The target is a bacterial putative SirA-like protein.

Target sequence: MTAQTLDVIGLKCPLPILRAKKALAQMQADEVLTVLATDHGAPDDFAAFCRQTGHVLLESSVREDGVFQLVVKHK

Starting nanobody (VHH), numbered sequentially along the chain: QLQLVESGGGLVQAGGSLRLSCTASGSTVVMGWFRQGPGKEREFVASIFTSDSMTYYVDSVKGRFTISRDNAKNTLYLQMNSLKSEDTAVYYCAAVTSVDDDEFDHWGKGTRVTVSS

Predicted starting complex, target first:
Amino acid sequence: MTAQTLDVIGLKCPLPILRAKKALAQMQADEVLTVLATDHGAPDDFAAFCRQTGHVLLESSVREDGVFQLVVKHK
Amino acid sequence: QLQLVESGGGLVQAGGSLRLSCTASGSTVVMGWFRQGPGKEREFVASIFTSDSMTYYVDSVKGRFTISRDNAKNTLYLQMNSLKSEDTAVYYCAAVTSVDDDEFDHWGKGTRVTVSS
Repeated sequence: MTAQTLDVIGLKCPLPILRAKKALAQMQADEVLTVLATDHGAPDDFAAFCRQTGHVLLESSVREDGVFQLVVKHK
Repeated sequence: QLQLVESGGGLVQAGGSLRLSCTASGSTVVMGWFRQGPGKEREFVASIFTSDSMTYYVDSVKGRFTISRDNAKNTLYLQMNSLKSEDTAVYYCAAVTSVDDDEFDHWGKGTRVTVSS
């Protein structure tokens, strides 16, 4: 299972989603994308994104440094 | 070169409604609305992805504003209901034209919305 990290720290809605859509389009089923974000709307946006696309949101957490970590498995 | 032309702004009483329109002259990846209130920085309001019509909103407008797009007319809409004085701003239509862009790179001139109490 291949893992990739997408750094969208500092980007505001909806740009983290735009970048994630691009990254996932280049990935295969069951591959995992770890997204690092600081936009306060990112956890809700990624939950909605996964619900609408069929991707699986494996993790939605906040690191000690305040960065959101959103782990998405490609459908 | 992409052009974005807004319309629909005006004066409305609190609790009222307005519908903004923005016509694009070319292809877009994402379209959205931003606003700049008096003495404030420009802030994101709502966006819609052209390919799948997925929408995103700032929390302060969720449930009150609806973004939509008419593909045949290449026109973006913002239906604003239950308007509050805090919604007073110049509203800008904006677009991202390439999947490789990290920001909105095309902007309209804006349309003013004033909400009176």

All structures and effects described here are computational predictions, and no binding was measured.

## Variant 1: S47K

Our calculations indicate that S47K strongly disfavors complex formation. Binder Ser47 rests against target Pro14, whereas the lysine variant cannot be placed reliably on the target. The longer, charged side chain may fit poorly among its neighbors in this sequence, and the starting design remains the parent sequence.

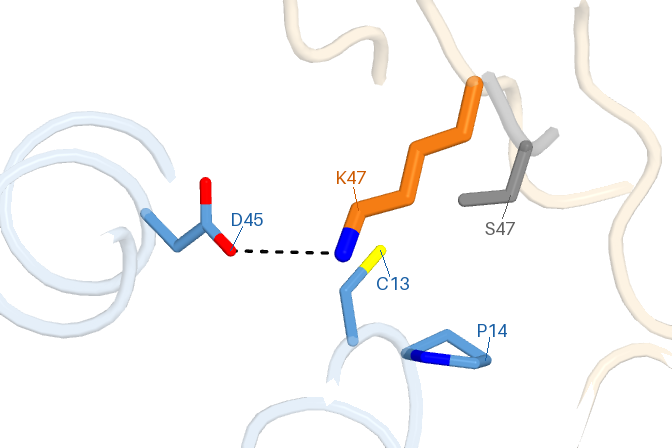
S47K, with the old side chain in gray, the new one in orange, and target Cys13, Pro14 and Asp45 in blue. Each close-up shows one of several predicted models, with close polar atoms joined by dashes; the text counts only contacts that most of the models share.

## Variant 2: D102E

In the model, D102E essentially leaves binding as it was. Binder Asp102 forms a salt bridge with target Arg19. The longer glutamate pairs with both Arg19 and Lys22 and adds a backbone hydrogen bond to Arg19, but binder Val30 loses target Leu18. These changes may offset each other, and Asp102 is kept.

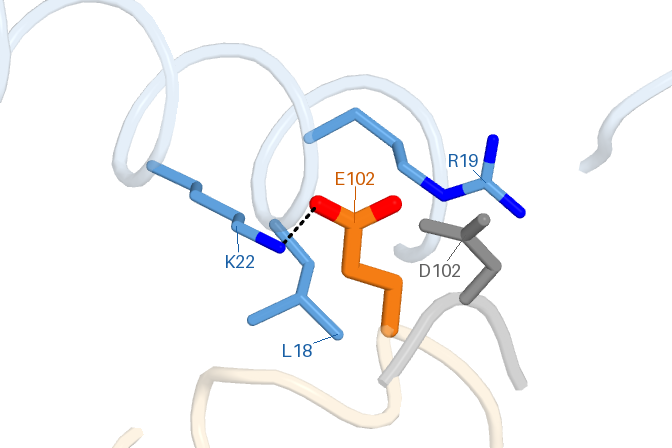
D102E near target Leu18, Arg19 and Lys22, with the old binder superposed on the new pose.

## Variant 3: D52N

With D52N, predicted binding comes out weaker than for the parent sequence. Binder Asp52 forms a salt bridge with target Lys21. Asparagine is similar in size but neutral, and yields no dependable binding mode, suggesting that the charge matters.

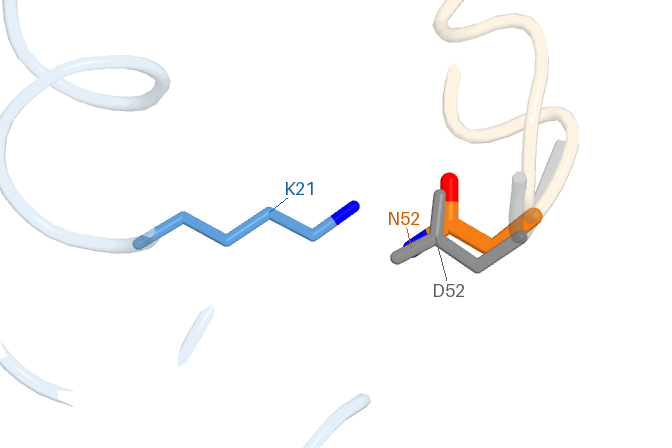
D52N beside target Lys21.

## Variant 4: S47D

Relative to the parent sequence, S47D is predicted to give a poorer binder. A carboxylate replaces the serine hydroxyl beside nonpolar target Pro14, where shedding its water could be costly. The variant's placement is too uncertain to confirm this.

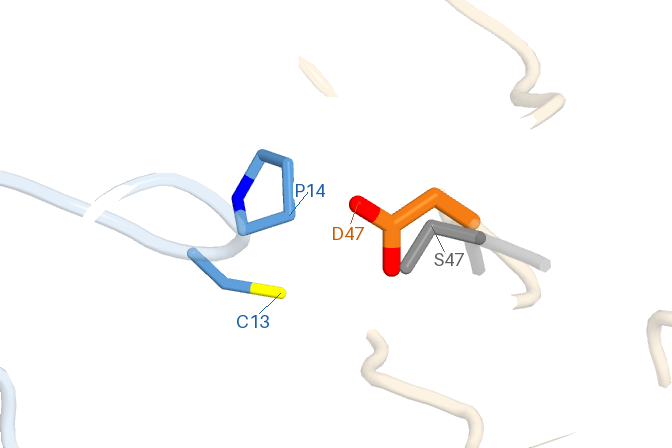
S47D with target Cys13 and Pro14.

## Variant 5: D102K

Computed affinity for D102K shows no real departure from the parent sequence. Binder residue 102 exchanges its salt bridge to target Arg19 for packing against Leu11. Binder Val99 gains a backbone hydrogen bond to target Arg19, while binder Tyr56 loses target Cys13. The original ion pair appears dispensable, although the substitution is not adopted.

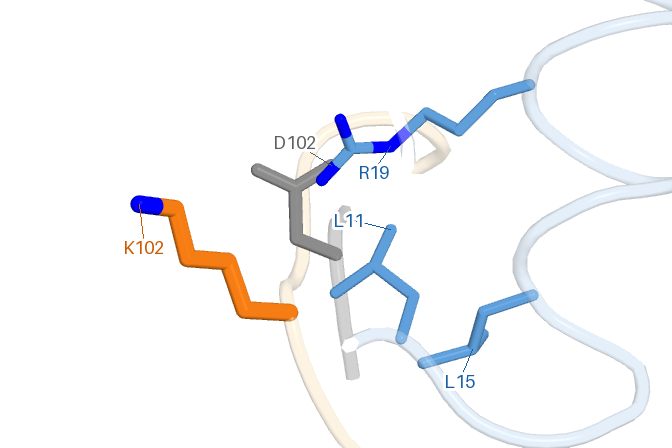
D102K with target Leu11, Leu15 and Arg19.

## Variant 6: D52R

Our calculations indicate that D52R disfavors complex formation. The acidic partner of target Lys21 becomes a cation, and the model settles on no clear arrangement. Repulsion in place of a salt bridge is a plausible contributor.

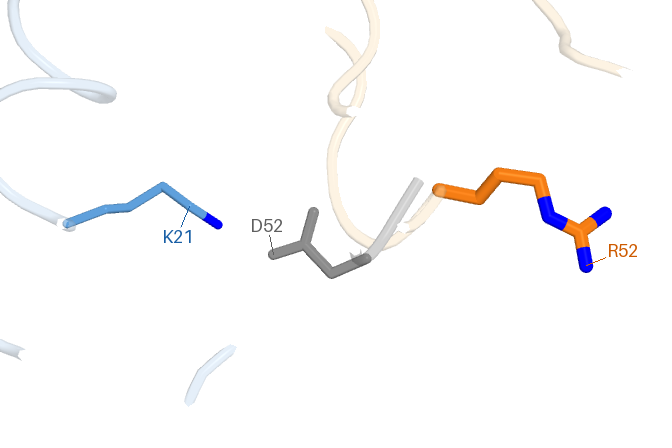
D52R near target Lys21, with the variant superposed on the earlier design's pose.

## Variant 7: D101T

D101T is expected to leave binding much as it was. Binder Asp101 only grazes target Leu18, and threonine is similarly peripheral to Leu18 and Lys22. Target Lys22 gains a backbone hydrogen bond with binder Val99 and a salt bridge with binder Asp102, without evident benefit. Asp101 stays.

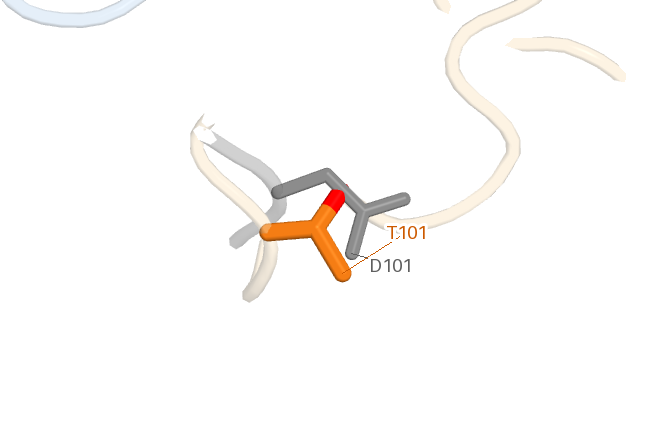
D101T, with no target residue close enough to be drawn.

## Variant 8: D52W

With D52W, modelled binding is weaker than for the parent sequence. The bulky, neutral indole cannot reproduce the salt bridge to target Lys21. That loss probably contributes, though the variant's own contacts cannot be assigned with confidence.

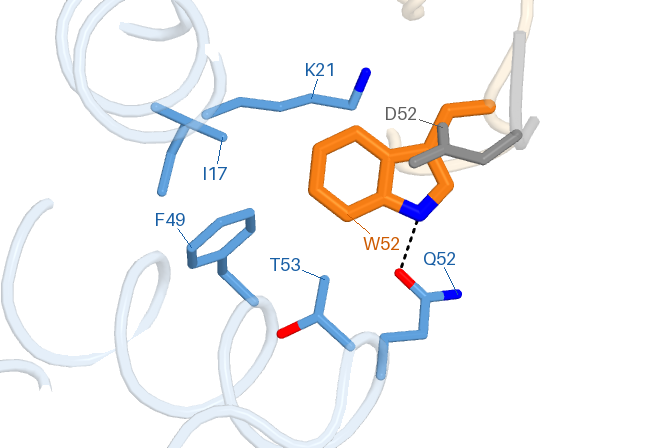
D52W with target Ile17, Lys21, Phe49, Gln52 and Thr53.

## Variant 9: S47R

Against the parent sequence, S47R is predicted to make the nanobody a poorer binder. Arginine replaces the compact serine next to target Pro14, and no well-defined complex results. The surrounding side chains may not accommodate it, but there are no reliable contacts to test that idea.

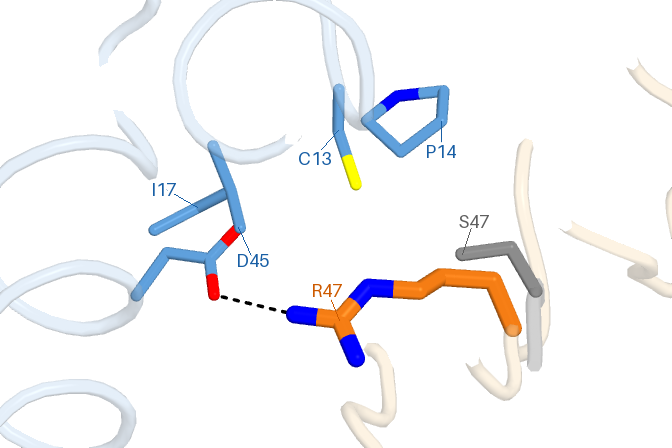
S47R with target Cys13, Pro14, Ile17 and Asp45.

## Variant 10: Y56F

Computed affinity for Y56F improves over the parent sequence. Binder Tyr56 lies against target Cys13, Ile17 and Asp45, and phenylalanine retains Ile17 and Asp45. Elsewhere, binder Val29 and Asp102 gain packing against target Leu18 and Leu11, respectively, and binder Val99 gains a backbone hydrogen bond to target Arg19. Removing the hydroxyl may let the ring, and with it the nanobody, settle better on this partly nonpolar surface. Y56F is carried forward into the parent sequence.

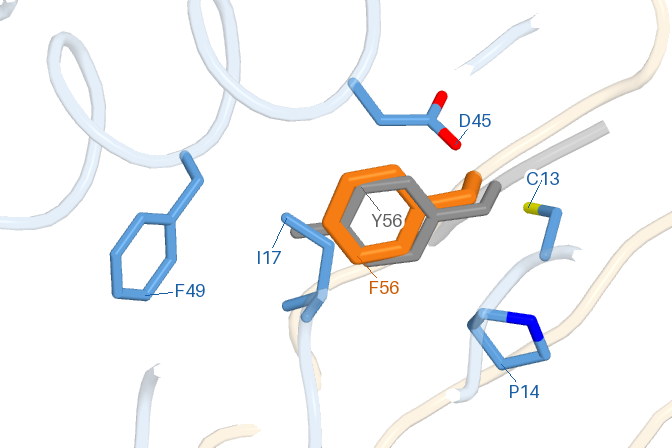
Y56F with target Cys13, Pro14, Ile17, Asp45 and Phe49.

## Variant 11: F56R/D100W

Our calculations indicate that F56R/D100W disfavors complex formation relative to the new parent sequence. Binder Arg56 forms a salt bridge with target Asp45 and touches Cys13, but gives up Ile17. Binder Trp100 keeps the backbone hydrogen bond to target Arg19 while replacing the Lys22 salt bridge with packing. Either loss could be responsible, since the substitutions are made together, and neither substitution is kept.

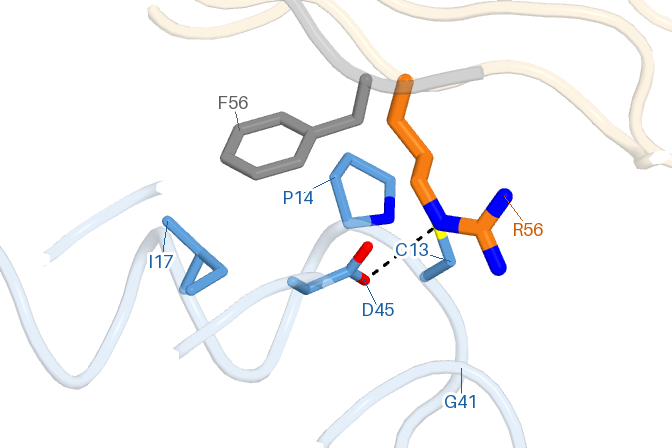
F56R with target Cys13, Pro14, Ile17, Gly41 and Asp45.

## Variant 12: D102E

On the Phe56 background, D102E does essentially nothing to predicted binding. Glutamate preserves the contact with target Leu11 but loses the salt bridge to Arg19. This again suggests that the ion pair contributes little, and the parent sequence stands.

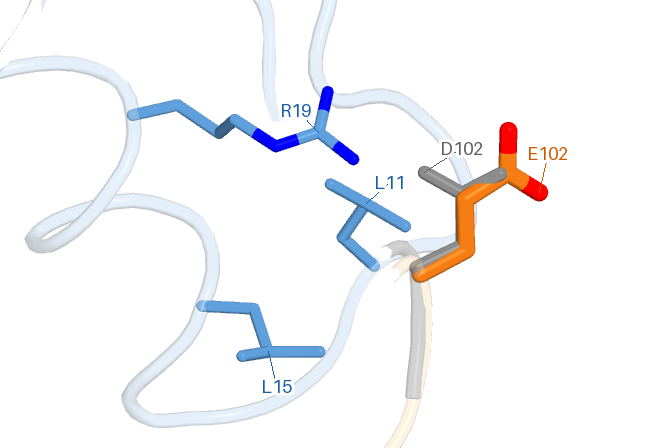
D102E with target Leu11, Leu15 and Arg19.

## Variant 13: V99I

With V99I, computed binding comes out about equal to that of the parent sequence. Both branched side chains sit against target Leu18 and Lys22, so the added carbon finds no new partner. Backbone hydrogen bonds from binder residues 99 and 101 to target Arg19 disappear at no apparent net cost. Val99 is retained.

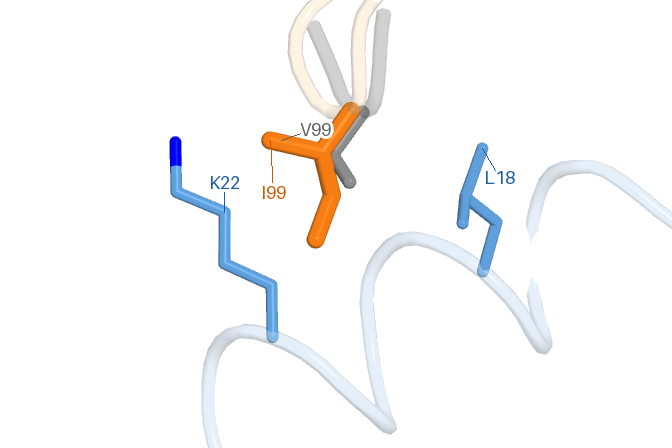
V99I with target Leu18 and Lys22.

## Variant 14: S98Y

Against the parent sequence, S98Y is predicted to leave binding effectively unchanged. Binder Ser98 only brushes target Leu18, and tyrosine makes no persistent contact despite its size. The position appears peripheral, and serine is kept.

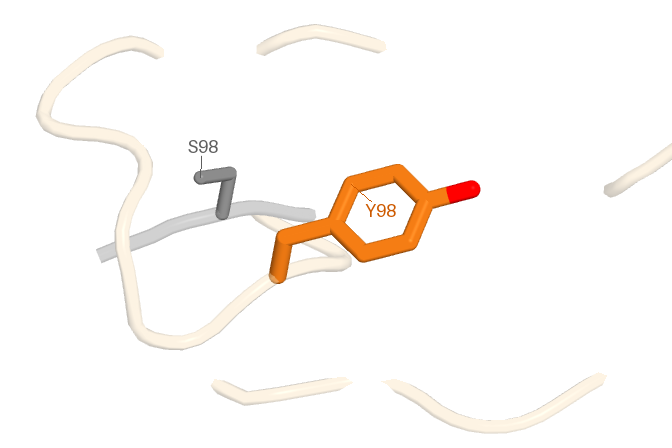
S98Y, with no target residue near enough to be shown.

## Variant 15: D52Y

Predicted affinity for D52Y declines from the parent sequence. Tyrosine lies against target Lys21 and Thr53, but the salt bridge is gone. Binder Val30 also loses target Leu18, and binder Val99 loses its backbone hydrogen bond to target Arg19. Asparagine, arginine, tryptophan and tyrosine all fare worse here, pointing to the missing negative charge as the shared cause.

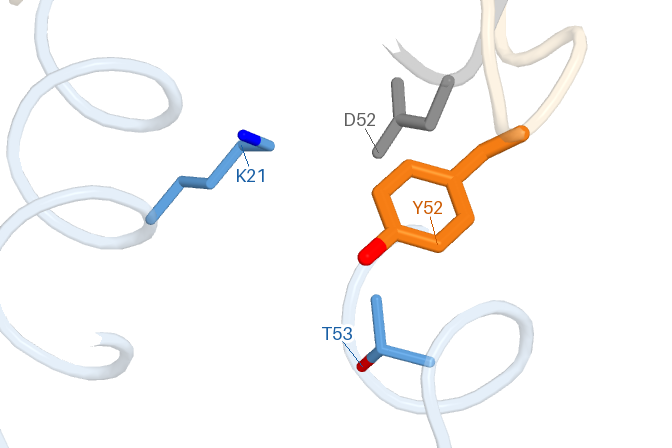
D52Y with target Lys21 and Thr53.

## Variant 16: S47K

Our calculations indicate that S47K favors complex formation on the Phe56 background. Where serine touches target Pro14, lysine runs alongside Cys13 and forms a salt bridge with Asp45. Binder Thr55 gains a backbone hydrogen bond to target Gln52, and binder Val30 and Phe56 reach target Pro14 and Ala48, respectively. In exchange, binder Phe49, Met54 and Asp100 lose their respective interactions with target Pro14, Gln52 and Arg19.

The same substitution is strongly unfavorable in variant 1, which differs only in having Tyr56. Residue 56 also contacts target Asp45, so the tyrosine hydroxyl may obstruct the lysine's approach. S47K joins the parent sequence.

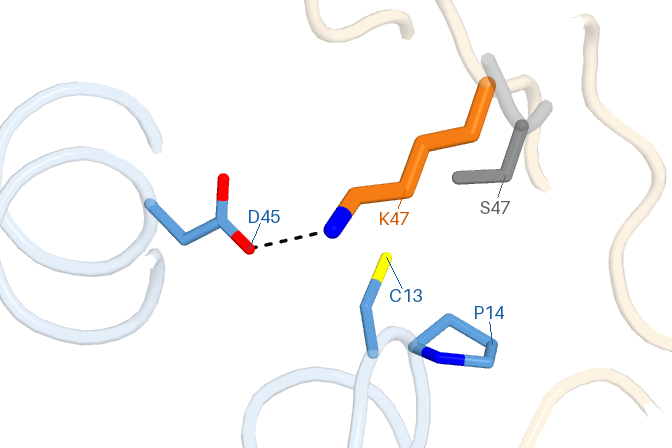
S47K with target Cys13, Pro14 and Asp45.

## Variant 17: V29I/D105Q

The modelled effect of V29I/D105Q is to strengthen binding. Binder Ile29 contacts target Leu18 as valine does, while neither aspartate nor glutamine at binder position 105 engages the target steadily. Binder Val99 loses its packing against target Arg19. Fuller coverage of Leu18 or removal of a negative charge could help, but the contacts do not explain the gain, and neither substitution can be credited alone. Both are kept.

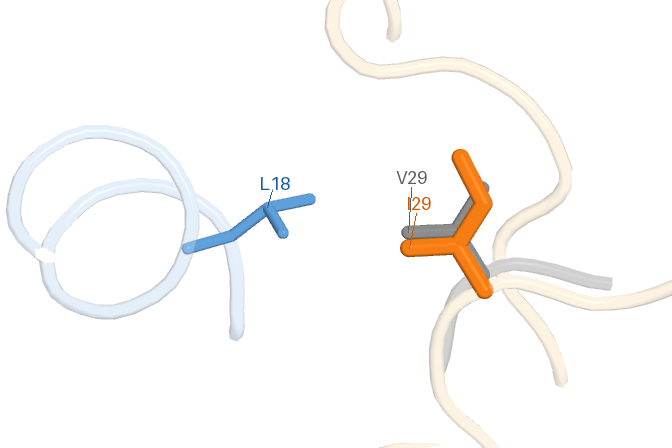
V29I beside target Leu18.

## Final design and target preferences

The best design is V29I/S47K/Y56F/D105Q, which has a confidently modelled interface and is predicted to bind far better than the starting nanobody.

Final sequence: QLQLVESGGGLVQAGGSLRLSCTASGSTIVMGWFRQGPGKEREFVAKIFTSDSMTFYVDSVKGRFTISRDNAKNTLYLQMNSLKSEDTAVYYCAAVTSVDDDEFQHWGKGTRVTVSS

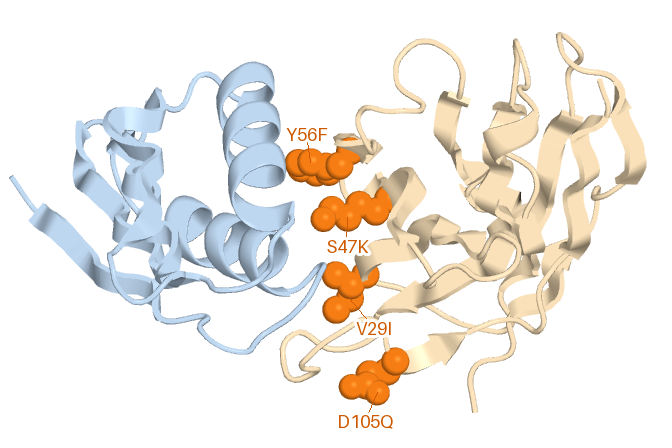
The final complex, with the target in pale blue, the binder in pale orange and side chains that differ from the start as orange spheres.

The predictions favor nonpolar coverage of target Cys13, Pro14, Ile17 and Leu18, supplied by binder Ile29, Val30, Phe44, Phe49, Phe56, Val96, Val99 and Phe104. Around this patch, they favor aspartate at binder position 52 to pair with target Lys21, and lysine at binder position 47 to pair with target Asp45, provided that position 56 is phenylalanine. Binder positions 98, 99, 101 and 102 tolerate the substitutions examined without benefit, even when an extra salt bridge appears.

The predictions argue against removing the binder's acid at position 52, against placing lysine, arginine or aspartate at position 47 alongside Tyr56, and against the combination F56R/D100W.